Scientist: The binder covers a largely hydrophobic, helical surface near the two ends of the target's sequence, edged with charged residues. The target is an ArsR/SmtB family transcription factor from Sneathiella: MDTVHIAQTLAELGHQTRLEIFRTLVKAGPAGLSIGDIGSKLGVPASTLGFHIKGLVSVGLISQEKQGRAVICRPELAALTTVIRNLEAECCSEMAVLETEKEEA

The starting design is a 67-residue minibinder with two helices: SSMSEEELERLLERMEEFARMLRSAIRQVEREGGDGAEARREARRIQRAFLRALLEILRELWRWIMQ

A model of the two together, with the target as the first chain:
């Protein structure tokens, strides 16, 4: 995963409404929720919800599937754990520290 | 976990502040010496500090999401 994708993912999570959408889906579990159910749980208008969900889908935090007339949203926890793992490797691993010191020499 | 709505708002504000600070610091490093080894070391040092702070914020968010 490249740095641009990590930055985009974090930018999408850095918003109160998008965090609440993502958490609501995580709590609902892998079966997911319809857009209507998410809106009912959060008290968010459909137009506003659609805007935020599009952002979360664009970075892979949410997937969508059409089931009949409904669109079901599901959380993609692996997208977030991958971001966390990549940040750990960039900031804090012994190999990352050693590589930085070699470059300075 | 124990994170309240007020604490979550503060966490998001810290995240936005760190992003602004990082952008400003990188632009200043580029202005002062964007072609030297010293400027590159300073930029990497700033990046690593930001990534560590961001990682701490993400771990707090992870706990809140999973609770």
């Amino acid at each position: 995963m490249d740095t641009v994708h990590i930055a985009q993912t974090l930018a999408e999570l850095g918003h109160q409404t998008r965090l609440e959408i993502f958490r609501t889906l995580v709590k609902a579990g892998p079966a997911g929720l319809s857009i209507g159910d998410i809106g009912s749980k959060l008290g968010v208008p459909a137009s506003t919800l659609g805007f935020h969900i599009k952002g979360l889908v664009s970075v892979g935090l949410i997937s969508q599937e059409k089931q009949g007339r409904a669109v079901i949203c599901r959380p993609e926890l692996a997208a977030l754990t991958t971001v966390i793992r990549n940040l750990e490797a960039e900031c804090c691993s012994e190999m990352a520290v050693l590589e930085t010191e070699k470059e300075e020499a | 976990s124990s994170m309240s709505e007020e604490e979550l708002e503060r966490l998001l504000e810290r995240m936005e502040e760190f992003a602004r600070m990082l952008r400003s610091a990188i632009r200043q490093v580029e202005r002062e010496g964007g072609d030297g080894a010293e400027a590159r070391r300073e930029a990497r040092r700033i990046q690593r500090a930001f990534l560590r702070a961001l990682l701490e914020i993400l771990r707090e968010l992870w706990r809140w999401i999973m609770q």

Colleague: All the structures and outcomes we discuss are computed, not measured. Each mutant makes a substitution in the binder and is compared with the incumbent, the best design so far.

Scientist: What does Trp64Tyr do, near the end of the second helix?

Colleague: It is predicted to strengthen binding, and is carried forward. Like tryptophan, tyrosine lies against the target's Leu19 and Arg23 and keeps a backbone hydrogen bond to Arg23. It adds a hydrogen bond to the target's Glu20, which may outweigh the packing that binder Leu61 and Ile65 give up.

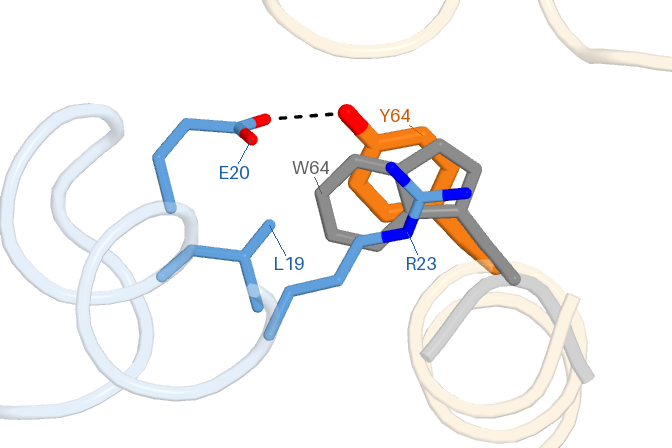
Trp64Tyr, old side chain gray and new orange, with target Leu19, Glu20 and Arg23 in blue. Each close-up shows one of several predicted models, with close polar atoms joined by dashes; the text follows the consensus of the predictions, so the two can differ.

Scientist: And the same exchange nearby, Trp62Tyr?

Colleague: The score is about level, so tryptophan stays. The smaller ring still meets the target's Leu80, Thr81 and Ile84. It lets go of Leu77, but binder Met66 picks that up, perhaps compensating.

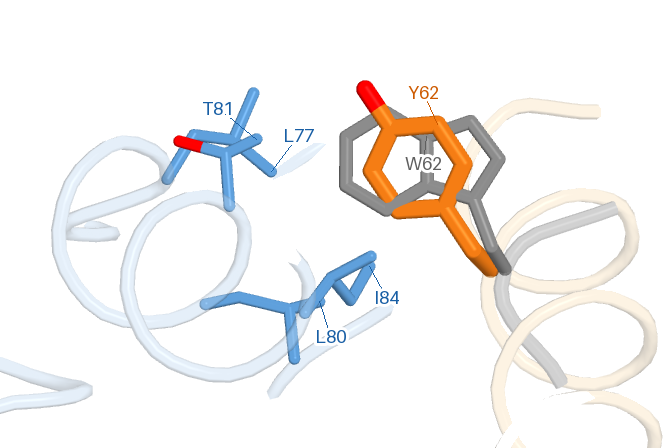
Trp62Tyr with target Leu77, Leu80, Thr81 and Ile84.

Scientist: How about Arg52Phe, midway along that helix?

Colleague: The modelled interface deteriorates. Arginine touches the target's Cys91 and Cys92, phenylalanine only Cys91. Binder Arg48 gains a salt bridge to target Glu94, but losing a positive charge beside this acidic stretch may cost more.

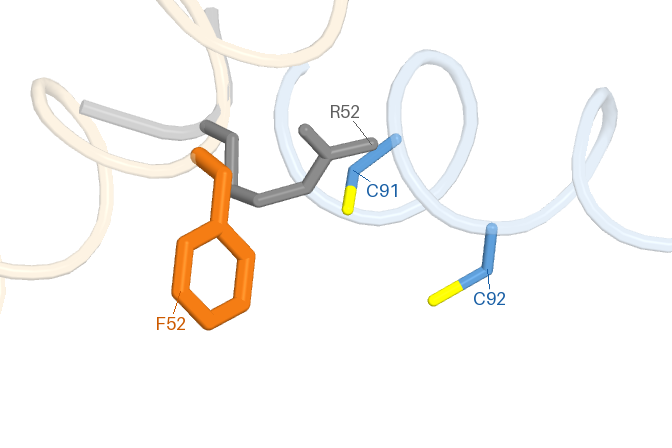
Arg52Phe with target Cys91 and Cys92.

Scientist: What happens with Leu55Ser?

Colleague: It is predicted to weaken binding greatly. Leucine rests on the target's Leu87 and Glu88, whereas the mutant cannot be placed reliably. Small, polar serine probably leaves that surface uncovered.

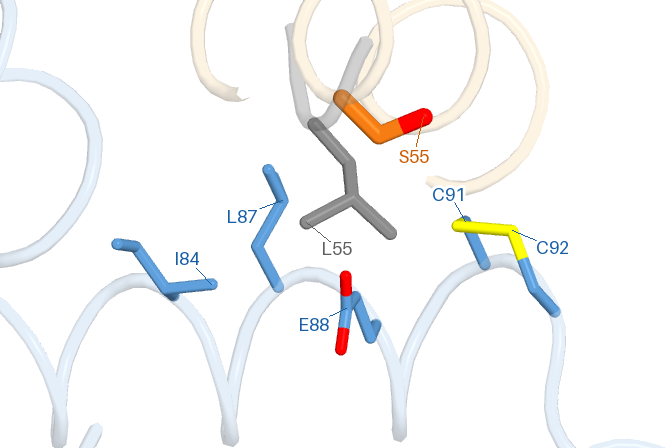
Leu55Ser with target Ile84, Leu87, Glu88, Cys91 and Cys92.

Scientist: And Met66Lys, near the binder's tip?

Colleague: That mutant is inferior by the score. Methionine covers the target's Val26, while lysine finds no lasting partner. A charge presumably suits this nonpolar spot poorly.

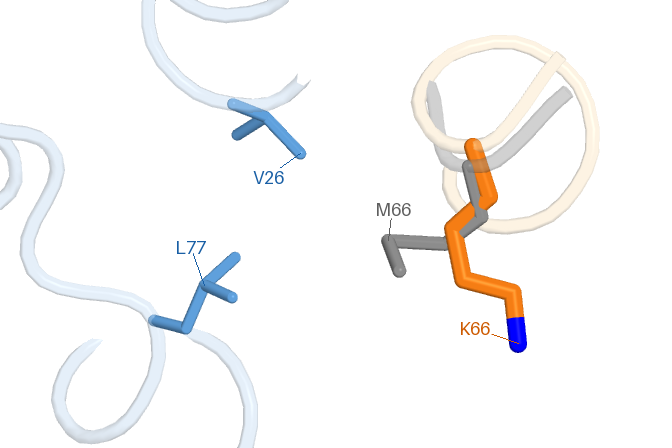
Met66Lys with target Val26 and Leu77.

Scientist: What about Leu51Met?

Colleague: The modelled interface improves greatly, making this the incumbent. Methionine keeps the target's Leu87 and Glu90 and trades Cys91 for Thr3, so its flexible chain seems to bridge the target's two end regions. Binder Ala19 also settles against target Leu10 and Ala11, and binder Arg52 gains a hydrogen bond to the Cys91 backbone.

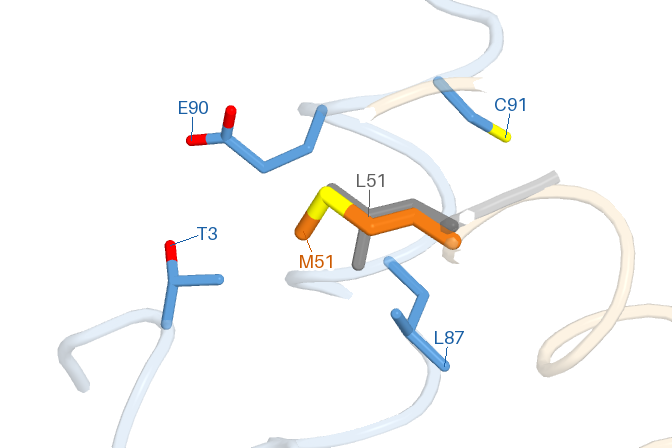
Leu51Met with target Thr3, Leu87, Glu90 and Cys91.

Scientist: In the first helix, how does Leu22Val fare?

Colleague: It is far inferior by the score. Leucine reaches the target's Thr3 and Ala7, and valine appears too short to hold them. Farther along the helix, binder Leu12 and Met15 lose contacts too.

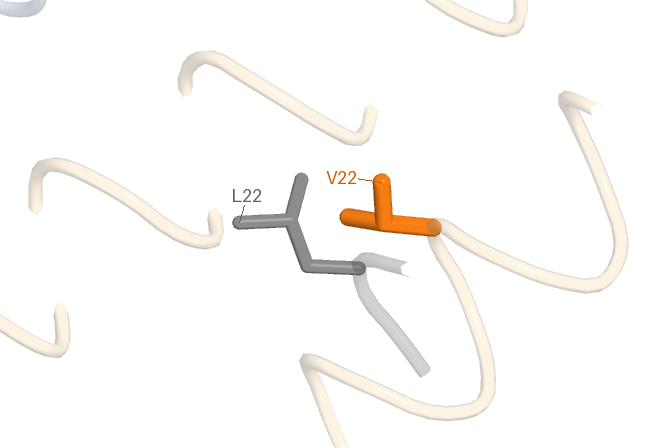
Leu22Val, with the old binder laid onto the new pose.

Scientist: Back in the second helix, Ile65Lys?

Colleague: Predicted binding weakens sharply. Isoleucine nestles among the target's Leu19, Phe22 and Val26, and with lysine no trustworthy arrangement emerges. Burying a charge there is probably too costly.

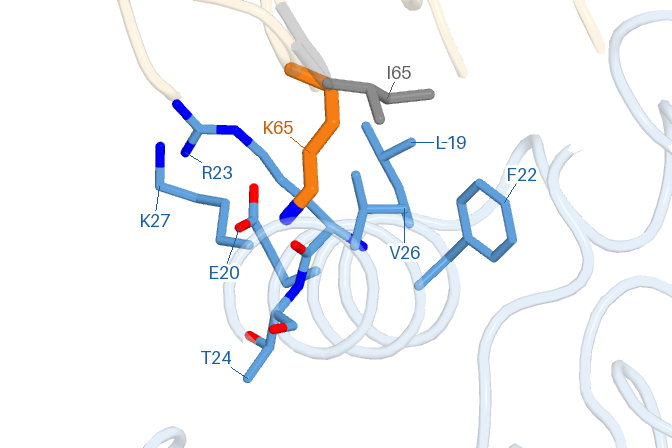
Ile65Lys laid onto the earlier design's pose, with target Leu19, Glu20, Phe22, Arg23, Thr24, Val26 and Lys27.

Scientist: What does Leu58Met give?

Colleague: The modelled interface deteriorates badly. Methionine retains leucine's partners, target Leu10, Leu80 and Ile84, and adds Leu87, so local contacts don't explain it. Elsewhere some packing shifts, and binder Arg52 and Tyr64 each lose a hydrogen bond, suggesting a disturbed fit.

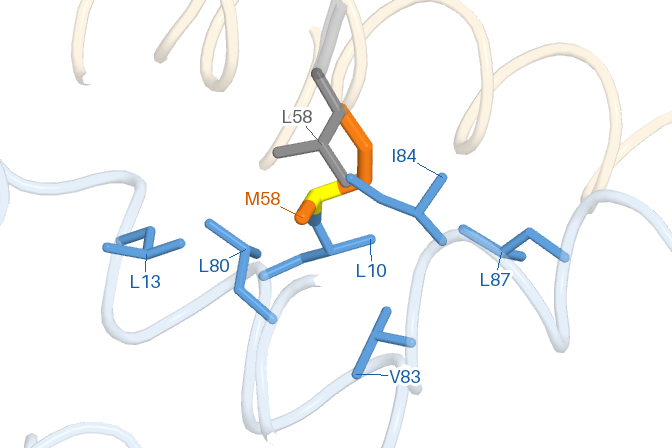
Leu58Met with target Leu10, Leu13, Leu80, Val83, Ile84 and Leu87.

Scientist: And Arg41Lys, earlier in that helix?

Colleague: Predicted binding is essentially unchanged, and arginine stays. It touches Glu103 and Glu104 in the target's tail, with a hydrogen bond to the Glu103 backbone. Lysine holds neither steadily, so the tail apparently contributes little.

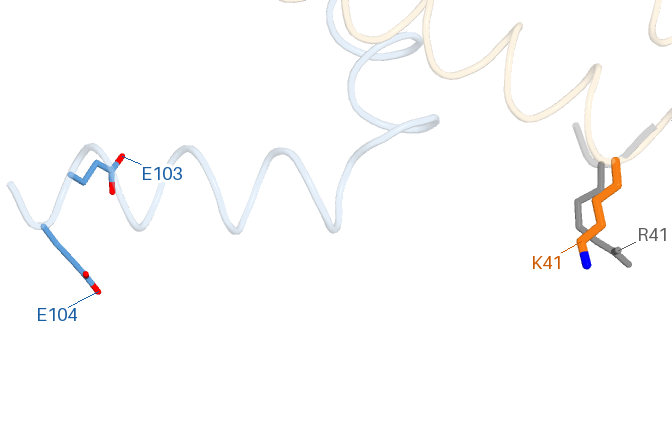
Arg41Lys with target Glu103 and Glu104.

Scientist: What about Tyr64Met?

Colleague: It is predicted to weaken binding severely. In the incumbent, tyrosine lies on the target's Leu19 and hydrogen bonds to Glu20 and Arg23. Methionine has neither ring nor hydroxyl, and the mutant's placement becomes uncertain.

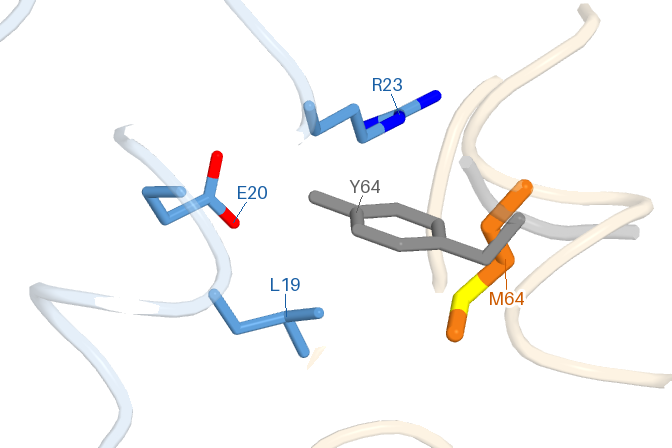
Tyr64Met with target Leu19, Glu20 and Arg23.

Scientist: How does Arg52Glu compare?

Colleague: It is inferior by the score. Glutamate still touches the target's Cys91 but cannot donate arginine's hydrogen bond to its backbone. Together with the phenylalanine mutant, this suggests that a positive charge suits the acidic neighbourhood.

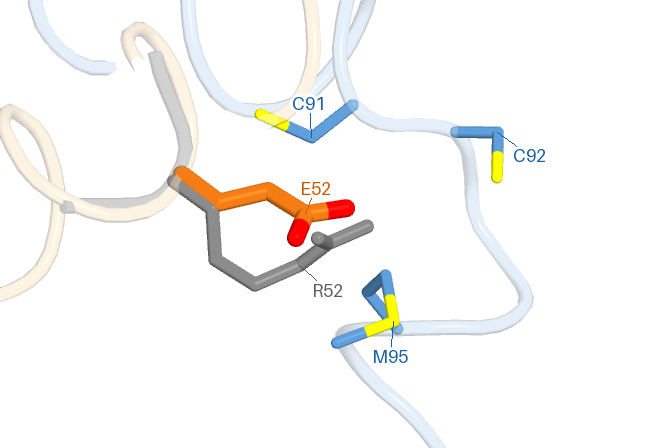
Arg52Glu with target Cys91, Cys92 and Met95.

Scientist: And Leu12Ala, in the first helix?

Colleague: The modelled interface deteriorates markedly. Leucine spans the target's Gly14, Gln16 and Leu19, while alanine makes no persistent contact. Binder Ala19, Met51 and Arg52 also lose interactions, so leucine may help seat the whole binder.

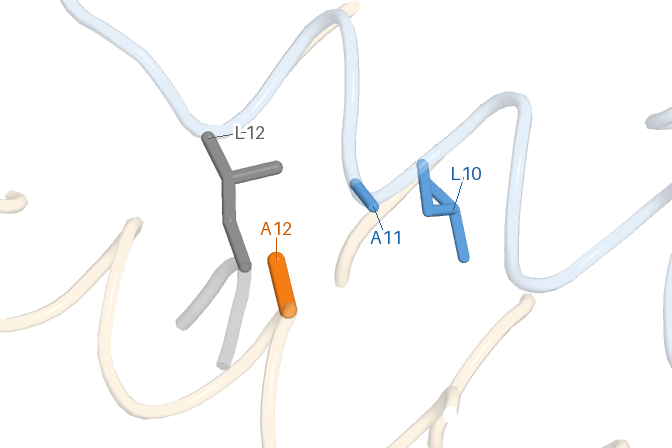
Leu12Ala, the old binder laid onto the new pose, with target Leu10 and Ala11.

Scientist: What does Tyr64Asn do?

Colleague: Predicted binding weakens greatly, and no dependable complex emerges. Asparagine can form hydrogen bonds but probably cannot cover the target's Leu19, Glu20 and Arg23 as tyrosine does. Since tryptophan is tolerated and methionine is not, an aromatic ring seems important.

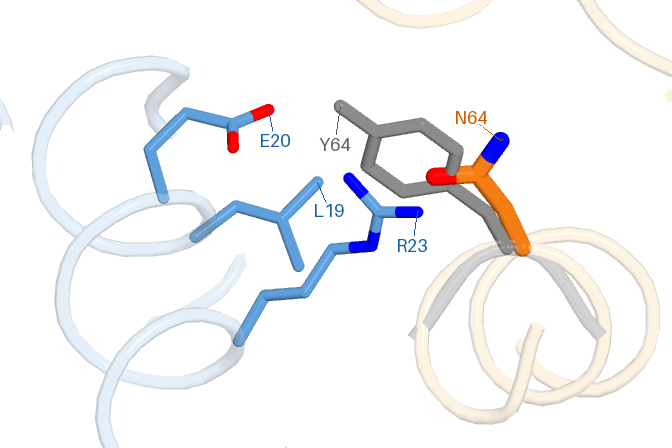
Tyr64Asn laid onto the earlier design's pose, with target Leu19, Glu20 and Arg23.

Scientist: How about Ala19Val, in the first helix?

Colleague: This mutant is far superior by the score and becomes the incumbent. Valine has alanine's partners, target Leu10 and Ala11, so the contacts alone don't explain the gain. Its extra bulk plausibly fills the space more snugly. Binder Met15 shifts from target Leu13 to Gly14, and binder Leu22 leaves target Thr3.

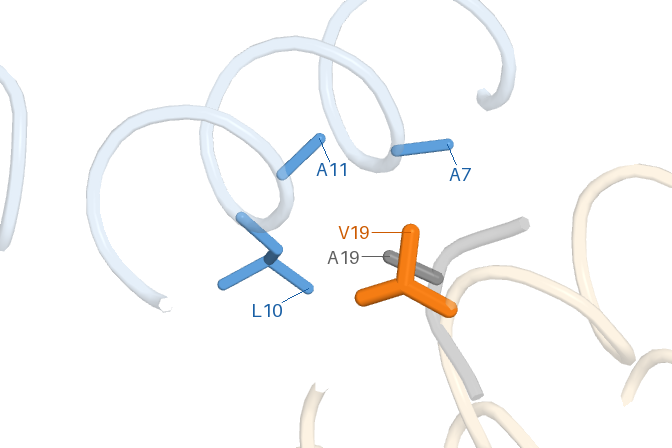
Ala19Val with target Ala7, Leu10 and Ala11.

Scientist: And Leu12Pro?

Colleague: The modelled interface deteriorates steeply. Proline touches the target's Ala11 instead of Gly14, Gln16 and Leu19. Binder Leu8 and Leu11 move onto Gly14, and binder Val19 loses its partners, suggesting that the helix slips. Like alanine, proline lacks leucine's reach, and it may also distort the helix.

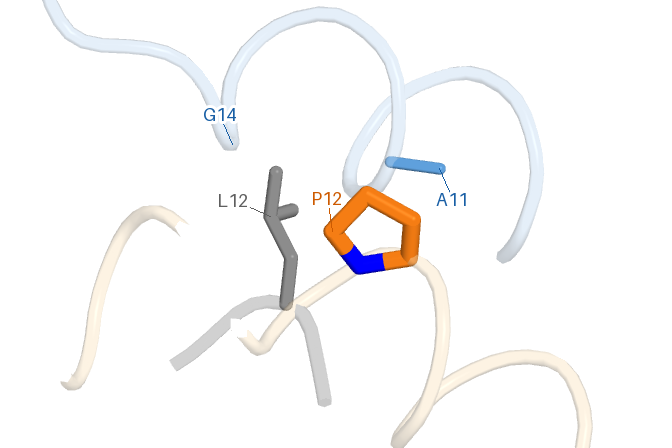
Leu12Pro, the old binder laid onto the new pose, with target Ala11 and Gly14.

Scientist: What happens with Val19Met?

Colleague: It is predicted to weaken binding greatly. Methionine keeps the target's Leu10 but exchanges Ala11 for Ala7. Binder Leu22 loses that Ala7, and binder Ile26 loses target Thr3 and Val4. Where valine seems to fit, methionine may prop the helices apart.

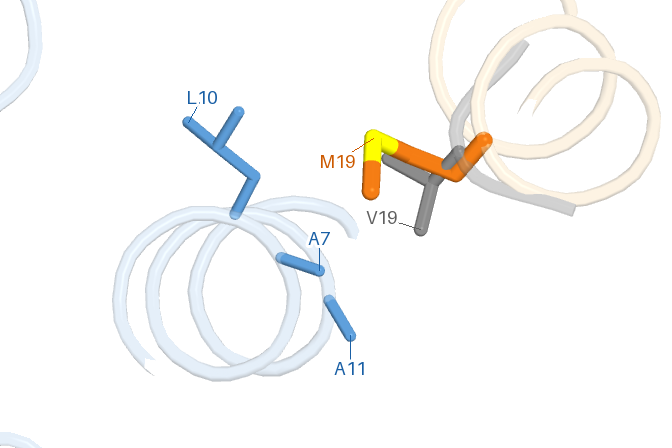
Val19Met with target Ala7, Leu10 and Ala11.

Scientist: Which design is best overall?

Colleague: The one with Trp64Tyr, Leu51Met and Ala19Val. It is far superior to the start by the score, and its interface is predicted with confidence: SSMSEEELERLLERMEEFVRMLRSAIRQVEREGGDGAEARREARRIQRAFMRALLEILRELWRYIMQ

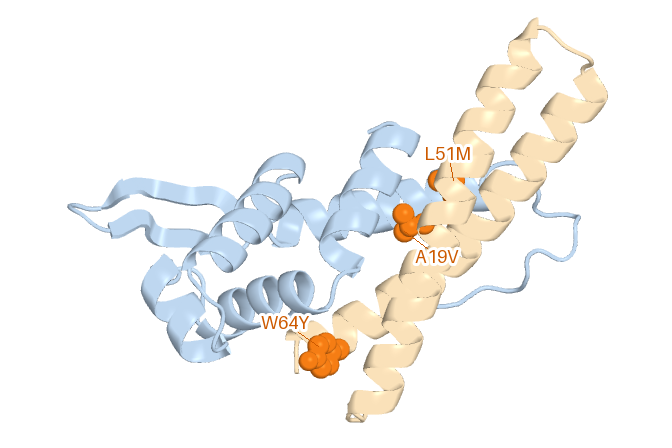
The final complex, target pale blue and binder pale orange, with side chains that differ from the start as orange spheres.

Scientist: So what does this target want from a binder?

Colleague: The predictions favor closely fitted hydrophobic side chains on both helices. On the first, that means Leu12 and Leu22 for reach, and compact Val19 against the target's Leu10 and Ala11. On the second, it means Met51 reaching target Thr3, Leu55 and Leu58 over the target's Leu87 and Ile84 patch, either tested aromatic at 62, and Ile65 and Met66 around target Val26.

At the edges they favor binder Tyr64, with a ring to cover target Leu19 and a hydroxyl for Glu20, and binder Arg52 beside the acidic stretch. They disfavor shortening the leucines at 12, 22 and 55, putting methionine at 19 or 58, placing lysine at 65 or 66, and giving up the ring at 64 or the positive charge at 52.